The target is an ArsR-family transcriptional regulator from Desulfovibrio, or possibly one domain of it. Its site is mostly helical, with a little strand and loop, and mixes hydrophobic side chains with polar and charged ones. The binder is a 63-residue miniprotein that lays two helices against this surface.

Target sequence: MGMNSSYITALPDDWERVARVFSAMGDATRQRILLLFEPGESISLSSLVATVGLSRTAVSHHVNVLVRAGLLIPRRQGKEVLYRRDLPFALEMLDRVRDYALAELAAEQGERS

Starting binder sequence: DELEEELKEARRAFIESLEEILDYLESSGDGKDSRKVFELLIKVANAFFNYLRIKEEFEAASQ

Predicted complex (target, then binder):
Amino acid sequence: MGMNSSYITALPDDWERVARVFSAMGDATRQRILLLFEPGESISLSSLVATVGLSRTAVSHHVNVLVRAGLLIPRRQGKEVLYRRDLPFALEMLDRVRDYALAELAAEQGERS
Amino acid sequence: DELEEELKEARRAFIESLEEILDYLESSGDGKDSRKVFELLIKVANAFFNYLRIKEEFEAASQ
């Protein structure tokens, strides 16, 4: 039955983006990177490499995953690229997860378990 | 049956992690510490990732 395929493709765009955000945060190295930032701090790729203890290629890969998810914002400053955390976006994605969880709870109540 | 219990437990853990960060945000208001917020977000991410994994296994087994 094609219902599973149709059901998945009918999911809101927000859910795919939300899942991408939380999947990006599910890696130990990326968690460590996210926790390196002080409030409002921008950090260069070179500084992240020096701190994380992985190759530049590996750190760049993890940073790019975080940028694609929307958790880090790149900004060119001269010859360097600096990154900062996007707290408002992360909170917006958290709100989407909250709305999803509330909708599931409401549906369960309507089914009379 | 055991997989269904795992799914319920994983969902409970996910909801609890979500409640933890939401409670912090409500109590902190404008004074929230963004490092603390990301620490709690990481807890949500870990619980959510585990929940999604178990949910997929449950759905595959329940075909």

All structures and outcomes here are computed predictions, with no affinity measurements behind them. Each trial mutates the parent sequence, meaning the best design so far, and is compared with it. Mutations always refer to the binder.

Trial 1. What does F38E/E39M/L41A/A45Q do to the second helix? Binder Phe38 rests on target Arg85, Leu87 and Ala90, while Glu39 grazes target Leu35. Binder Leu41 meets target Phe22 and Leu94, and Ala45 meets target Phe22 and Met25.

Prediction: The set is very harmful, leaving no reliable pose, and is dropped. Shrinking or polarizing so much hydrophobic surface is a likely cause, though no single mutation can be blamed.

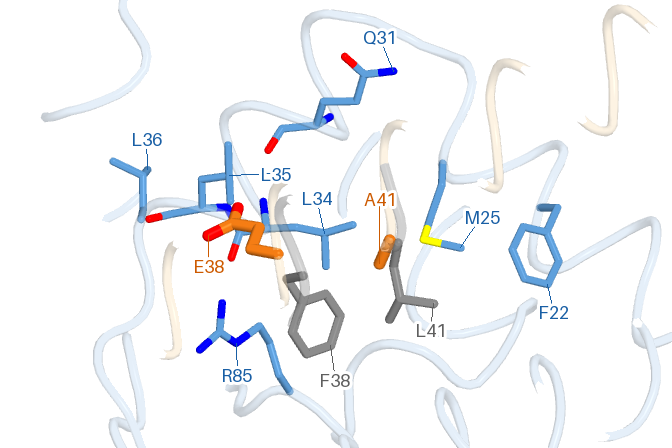
F38E and L41A, laid onto the parent's pose near target Phe22, Leu35 and Arg85, with old side chains gray, new ones orange and target residues blue. The close-ups each come from a single predicted structure, whose polar contacts are dashed; the text counts only contacts that most of the models share.

Trial 2. Binder Leu18, on the first helix, lies against target Val97. How does L18Y fare?

Prediction: It ranks far worse, and the binder cannot be placed with confidence. A rigid ring with a polar tip may fit poorly where leucine sits, so Leu18 stays.

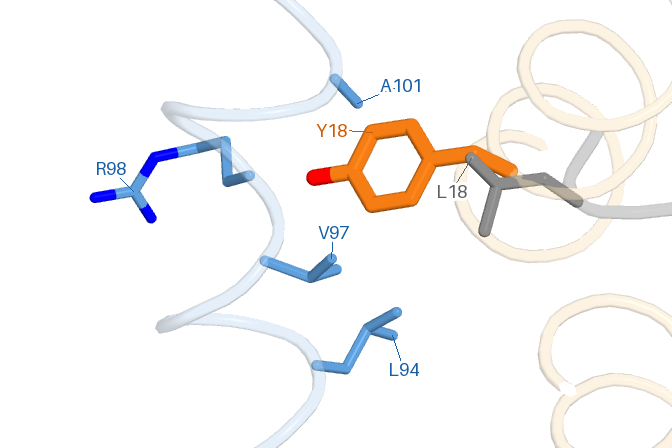
L18Y beside target Leu94, Val97, Arg98 and Ala101.

Trial 3. One turn along, binder Ile21 touches target Leu94. What happens with I21W?

Prediction: The mutation is computed to be strongly unfavorable, again without a dependable pose. Tryptophan is hydrophobic but probably too bulky for this spot, and the parent sequence stands.

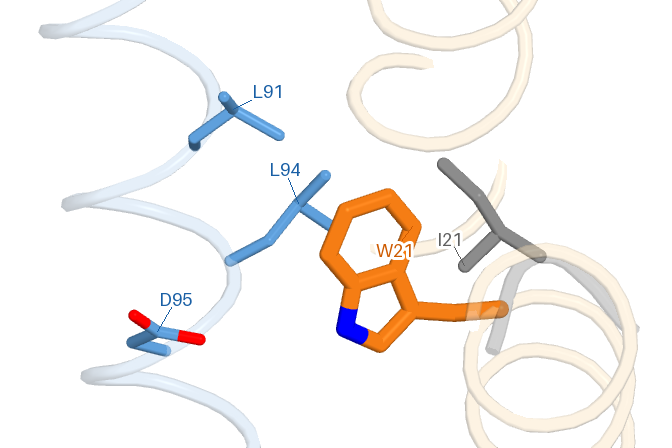
I21W beside target Leu91, Leu94 and Asp95.

Trial 4. What comes of L18F/R35M/A45D/N46S? Binder Leu18 contacts target Val97, Arg35 brushes target Leu35, Glu38 and Arg85, Ala45 faces target Phe22 and Met25, and Asn46 hydrogen-bonds to target Gln31.

Prediction: This variant ranks much worse, has no clear placement and is discarded. The ring at binder position 18 recalls trial 2, but a charge against hydrophobic residues at position 45 is also suspect.

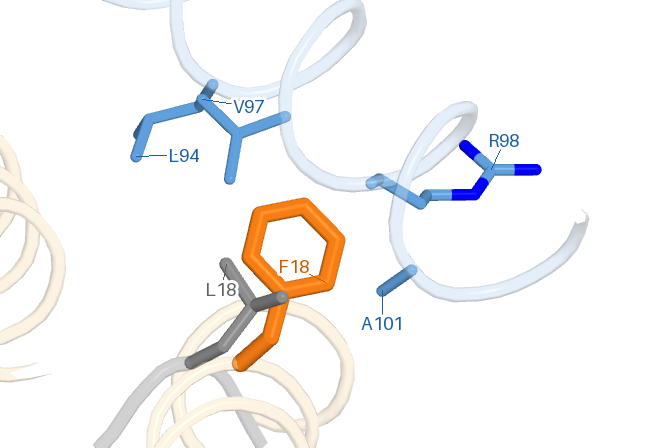
L18F among target Leu94, Val97, Arg98 and Ala101.

Trial 5. Binder Phe48 sits against target Trp15 and Phe22. What is the effect of F48L?

Prediction: It is helpful and joins the parent sequence. Leu48 keeps target Phe22 and exchanges Trp15 for Val97. Binder Phe14 also gains target Tyr100, and binder Arg11 nestles against target Glu108. The smaller hydrophobic side chain may let both helices settle more comfortably.

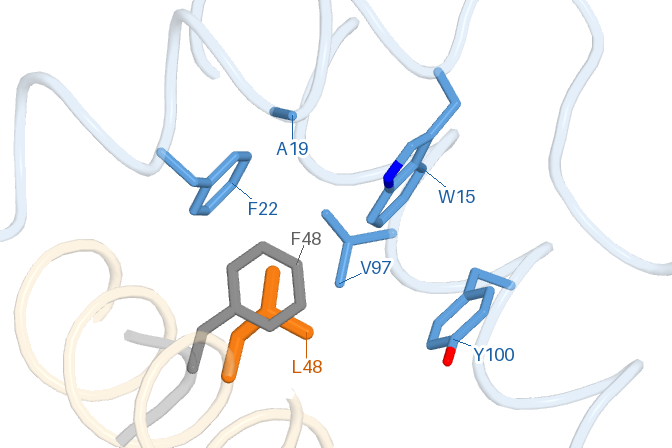
F48L with target Trp15, Phe22, Val97 and Tyr100.

Trial 6. Its neighbor, binder Phe49, leans on target Phe22 and Ser23. How does F49N compare?

Prediction: It ranks far better and is carried forward. Asn49 hydrogen-bonds to the backbone of target Phe22, although binder Arg11 loses its packing against target Glu108. The amide seems to find a polar partner that a phenyl ring cannot use.

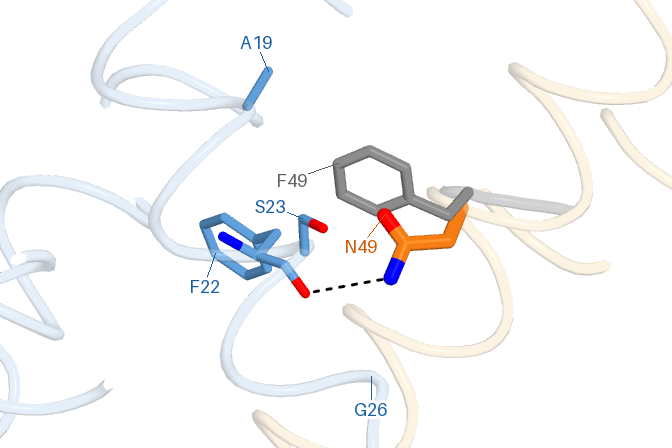
F49N near target Ala19, Phe22, Ser23 and Gly26.

Trial 7. Binder Phe38 now covers target Leu34, Arg85, Leu87 and Ala90. What does F38K do there?

Prediction: The change is highly unfavorable and is not kept. Lys38 reaches target Leu35 and hydrogen-bonds to the backbone of target Phe37, but brings its positive charge close to target Arg85. Binder Leu25, Arg35 and Leu41 lose contacts too. Repulsion and the missing ring probably both contribute.

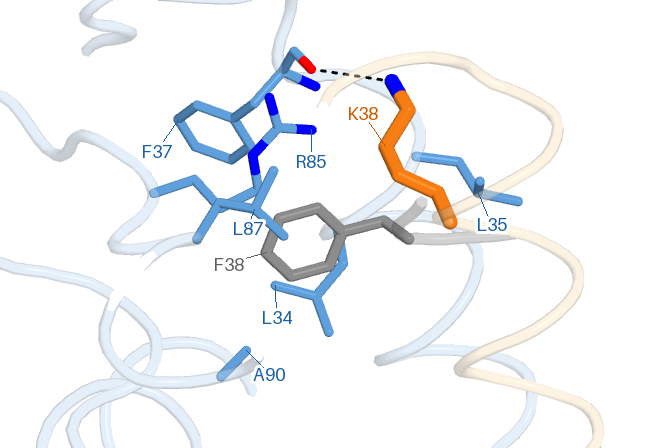
F38K among target Leu35, Phe37, Arg85 and Leu87.

Trial 8. How does I21D/F38H/V44N/E59D rank? Binder Ile21 touches target Leu94, Phe38 covers the patch around target Leu87, Val44 meets target Phe22, and Glu59 has no lasting partner.

Prediction: It ranks far worse and is set aside. Asp21 and Asn44 keep the same neighbors, His38 retains only target Arg85 and Ala90, and the binder shifts. Polar groups pressed against hydrophobic ones give up water for little return, a plausible shared cost.

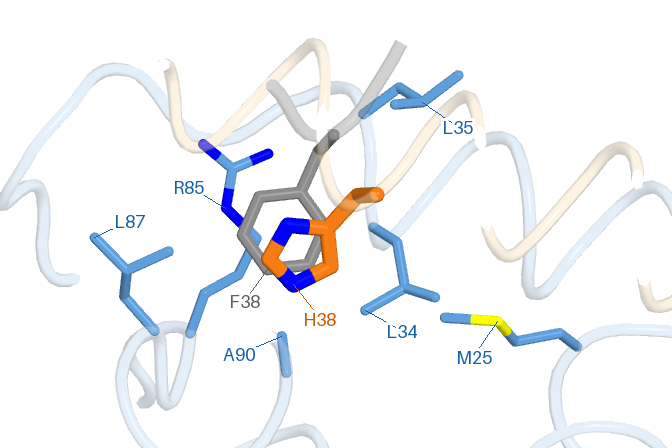
F38H near target Leu34, Arg85, Leu87 and Ala90.

Trial 9. Binder Phe14 spans target Val97, Tyr100 and Ala101. What follows from F14D?

Prediction: The mutation is very harmful, so Phe14 remains. Asp14 only skims target Tyr100, and the pose moves, taking binder Leu18 and Leu48 off target Val97. The ring appears to hold the first helix in register.

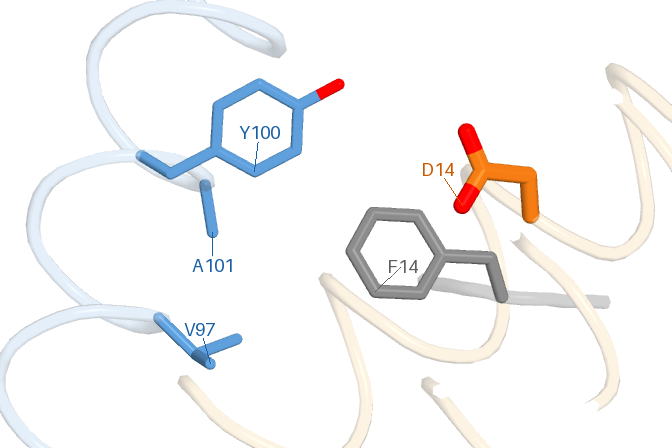
F14D facing target Val97, Tyr100 and Ala101.

Trial 10. Binder Arg35 hydrogen-bonds to the backbone of target Leu35. What does R35M change?

Prediction: It is harmless, ranking about level, and the parent sequence is retained. Met35 makes only glancing contact with target Leu35, Phe37, Glu38 and Arg85, which suggests that the lost hydrogen bond contributes little.

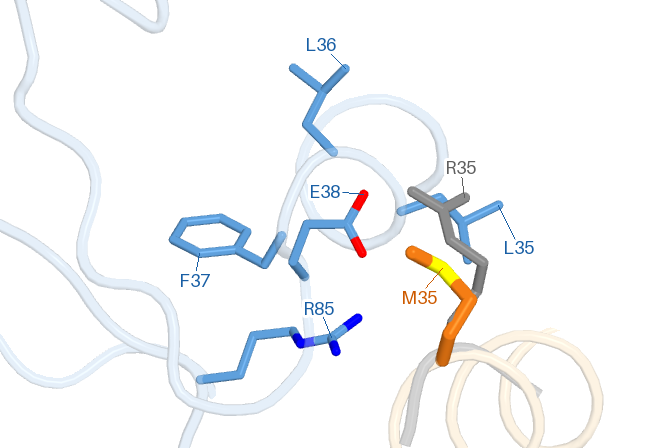
R35M beside target Leu35, Phe37, Glu38 and Arg85.

Trial 11. What about R35V/V37Y/A45H/L52K? Binder Arg35 bonds to the target backbone, Val37 touches target Leu87, Ala45 lies on target Phe22 and Met25, and Leu52 grazes target Trp15 and Tyr100.

Prediction: The combination is strongly unfavorable, yields no trustworthy pose and is dropped. Larger residues at binder positions 37 and 45 may crowd the interface, but their effects cannot be separated from the rest.

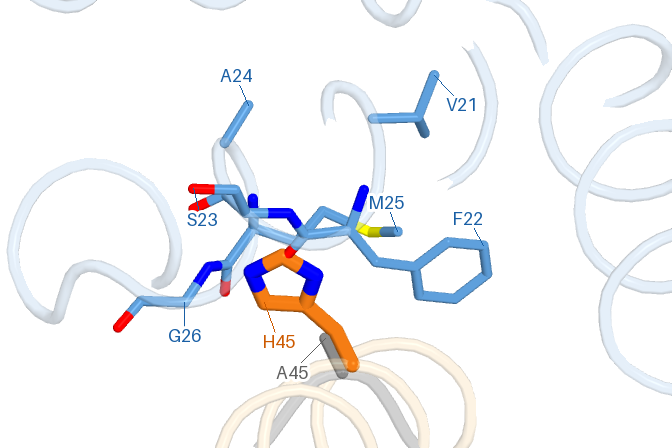
A45H, laid onto the parent's pose near target Phe22, Met25 and Gly26.

Trial 12. Binder Tyr51 hydrogen-bonds to target Glu104. How does Y51R perform?

Prediction: It ranks much worse, and Tyr51 stays. Arginine could in principle pair with glutamate, yet Arg51 makes no stable target contact. The binder shifts, with Phe14 and Leu18 leaving target Val97. Tyrosine's rigid shape may matter more here than opposite charge.

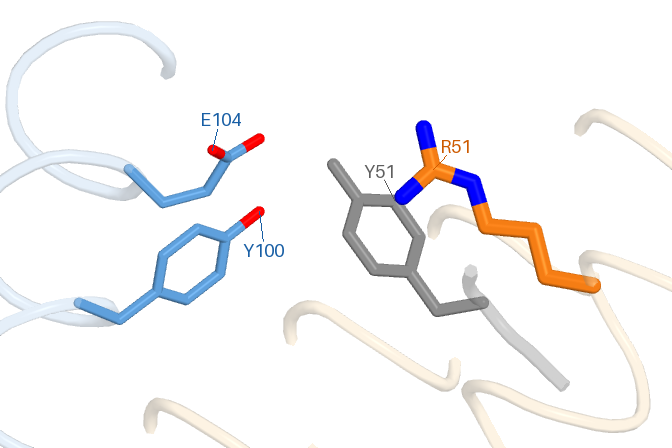
Y51R near target Tyr100 and Glu104.

Trial 13. What results from I15L/L25H/A45I/K55W? Binder Ile15 brushes target Ala101, Leu25 meets target Leu91, and Ala45 meets target Phe22 and Met25. Binder Lys55 hydrogen-bonds to target Tyr100 and forms a salt bridge with Glu104.

Prediction: The set is very harmful, leaves the binder's position uncertain and is discarded. Removing the salt bridge, polarizing position 25 and enlarging position 45 could each play a part.

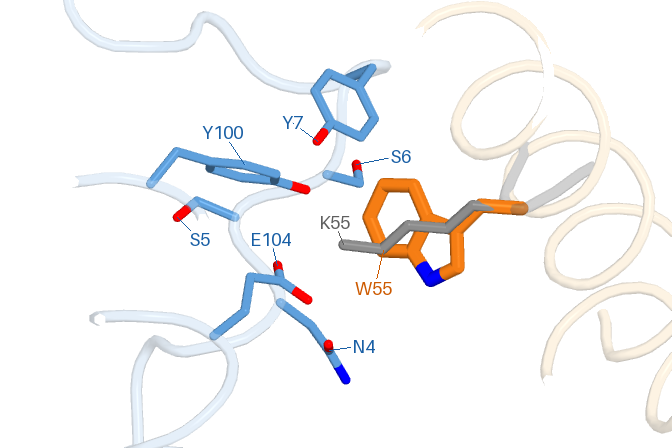
K55W, laid onto the parent's pose near target Tyr7, Tyr100 and Glu104.

Trial 14. With binder Phe14 still on target Val97, Tyr100 and Ala101, what does F14R bring?

Prediction: It ranks far worse and is not adopted. Arg14 forms a salt bridge with target Glu104, but the pose slides, and binder Leu18 and Leu48 again lose target Val97. An ion pair apparently cannot replace the ring's packing.

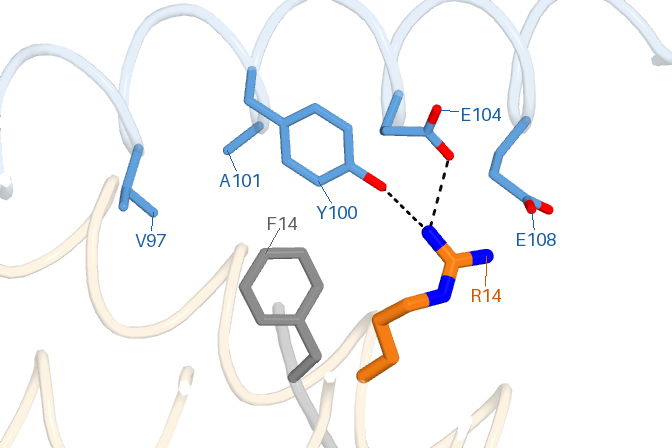
F14R with target Val97, Tyr100, Ala101 and Glu104.

Trial 15. How does F14M/I21L/S34N/I42V fare? Binder Phe14 covers the patch around target Val97, Ile21 touches target Leu94, Ser34 hydrogen-bonds to target Arg85, and Ile42 rests on target Gln31 and Leu35.

Prediction: Though fairly conservative, the set is strongly unfavorable and is dropped. Met14 holds no steady contact, Leu21 keeps target Leu94, Asn34 moves to target Pro39 and Leu87, and Val42 loses target Leu35. Losing the ring at position 14 fits earlier trials, but is not isolated here.

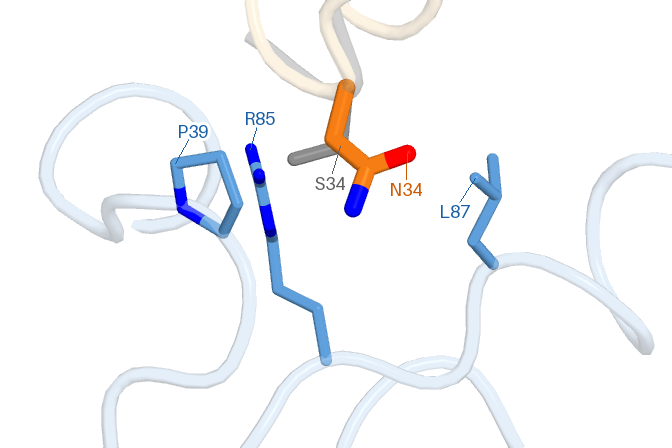
S34N near target Pro39, Arg85 and Leu87.

Trial 16. Binder Val44 lies against target Phe22. What is the effect of V44A?

Prediction: It is very harmful, so Val44 is kept. Ala44 still touches target Phe22, but binder Phe14 and Leu48 lose target Val97, while other contacts form elsewhere. Valine's bulk may support the packing around it.

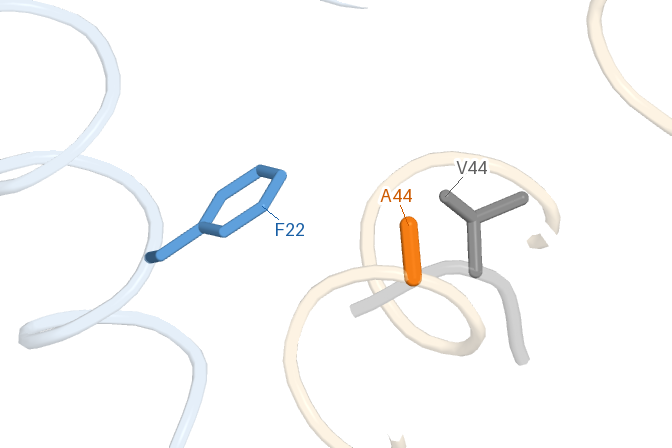
V44A beside target Phe22.

Trial 17. What does L22Y/S34E/F38Y/E56A do? Binder Leu22 leans on target Arg98, Ser34 bonds to target Arg85, Phe38 covers target Leu34, Arg85, Leu87 and Ala90, and Glu56 has no regular partner.

Prediction: It ranks better and becomes the parent sequence. Tyr22 packs against target Leu94 and Arg98, hydrogen-bonding to the Asp95 side chain and the backbone of Leu94 and Asp95. Glu34 forms a salt bridge with target Arg85 and touches Pro39 and Leu87. Tyr38 stays on target Arg85 and Leu87 and bonds to the latter's backbone, while Ala56 remains unengaged. Binder Val37, Leu41 and Lys55 lose contacts. Adding polar bonds while retaining packing probably helps, though the credit belongs to the set.

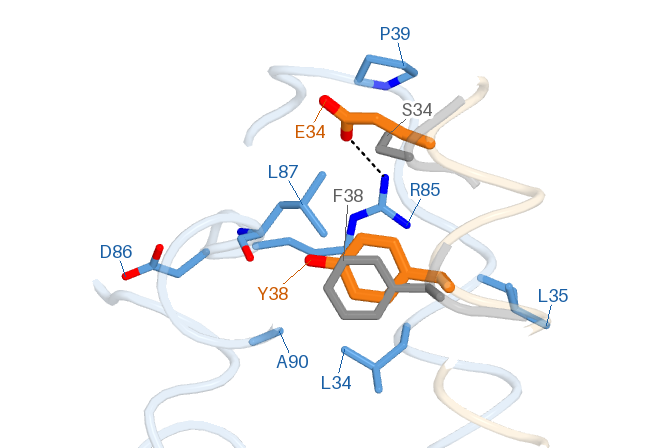
F38Y and S34E with target Pro39, Arg85, Asp86 and Leu87.

Trial 18. How does L18A/I21H/E39L/I42F compare? Binder Leu18 touches target Val97, Ile21 touches target Leu94, Glu39 skims target Leu35, and Ile42 meets target Gln31 and Leu35.

Prediction: It ranks far worse and is not kept. Leu39 settles on target Leu35, and Phe42 adds target Met25 and Leu34. His21 stays on target Leu94, but Ala18 only grazes target Ala101, and binder Tyr22 loses its backbone hydrogen bonds. Losses on the first helix may outweigh gains on the second.

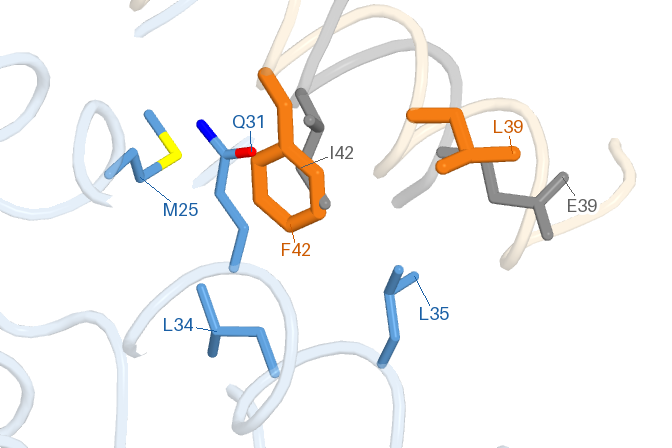
I42F and E39L with target Met25, Gln31, Leu34 and Leu35.

The best design overall comes from trial 17 and carries L22Y/S34E/F38Y/F48L/F49N/E56A. It ranks far better than the start, with a confidently predicted interface.

Final binder sequence: DELEEELKEARRAFIESLEEIYDYLESSGDGKDERKVYELLIKVANALNNYLRIKAEFEAASQ

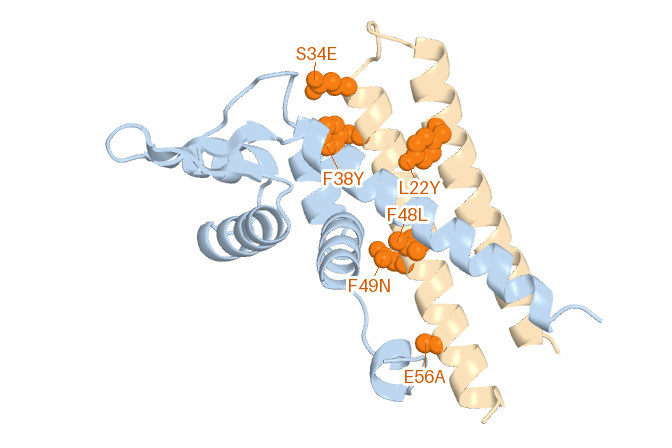
The final complex, with the target pale blue, the binder pale orange and side chains that differ from the start as orange spheres.

The predictions favor a closely fitted hydrophobic core over target Phe22, Leu94, Val97 and Tyr100. On the binder, that means a ring at position 14 and aliphatic side chains at Leu18, Ile21, Leu41, Val44 and Leu48. Small Ala45 also seems worth keeping, although it is only ever mutated alongside other residues.

Around this core, they favor polar groups with well-placed partners: binder Asn49 at the backbone of target Phe22, Tyr51 at target Glu104 and, as a set, Tyr22 at target Asp95 with Glu34 and Tyr38 at target Arg85 and Leu87. Binder position 35 tolerates methionine as well as arginine. They disfavor charge at binder position 14, large rings at 18 and 21, lysine at 38 beside target Arg85, shrinking Val44, and trading Tyr51 for arginine.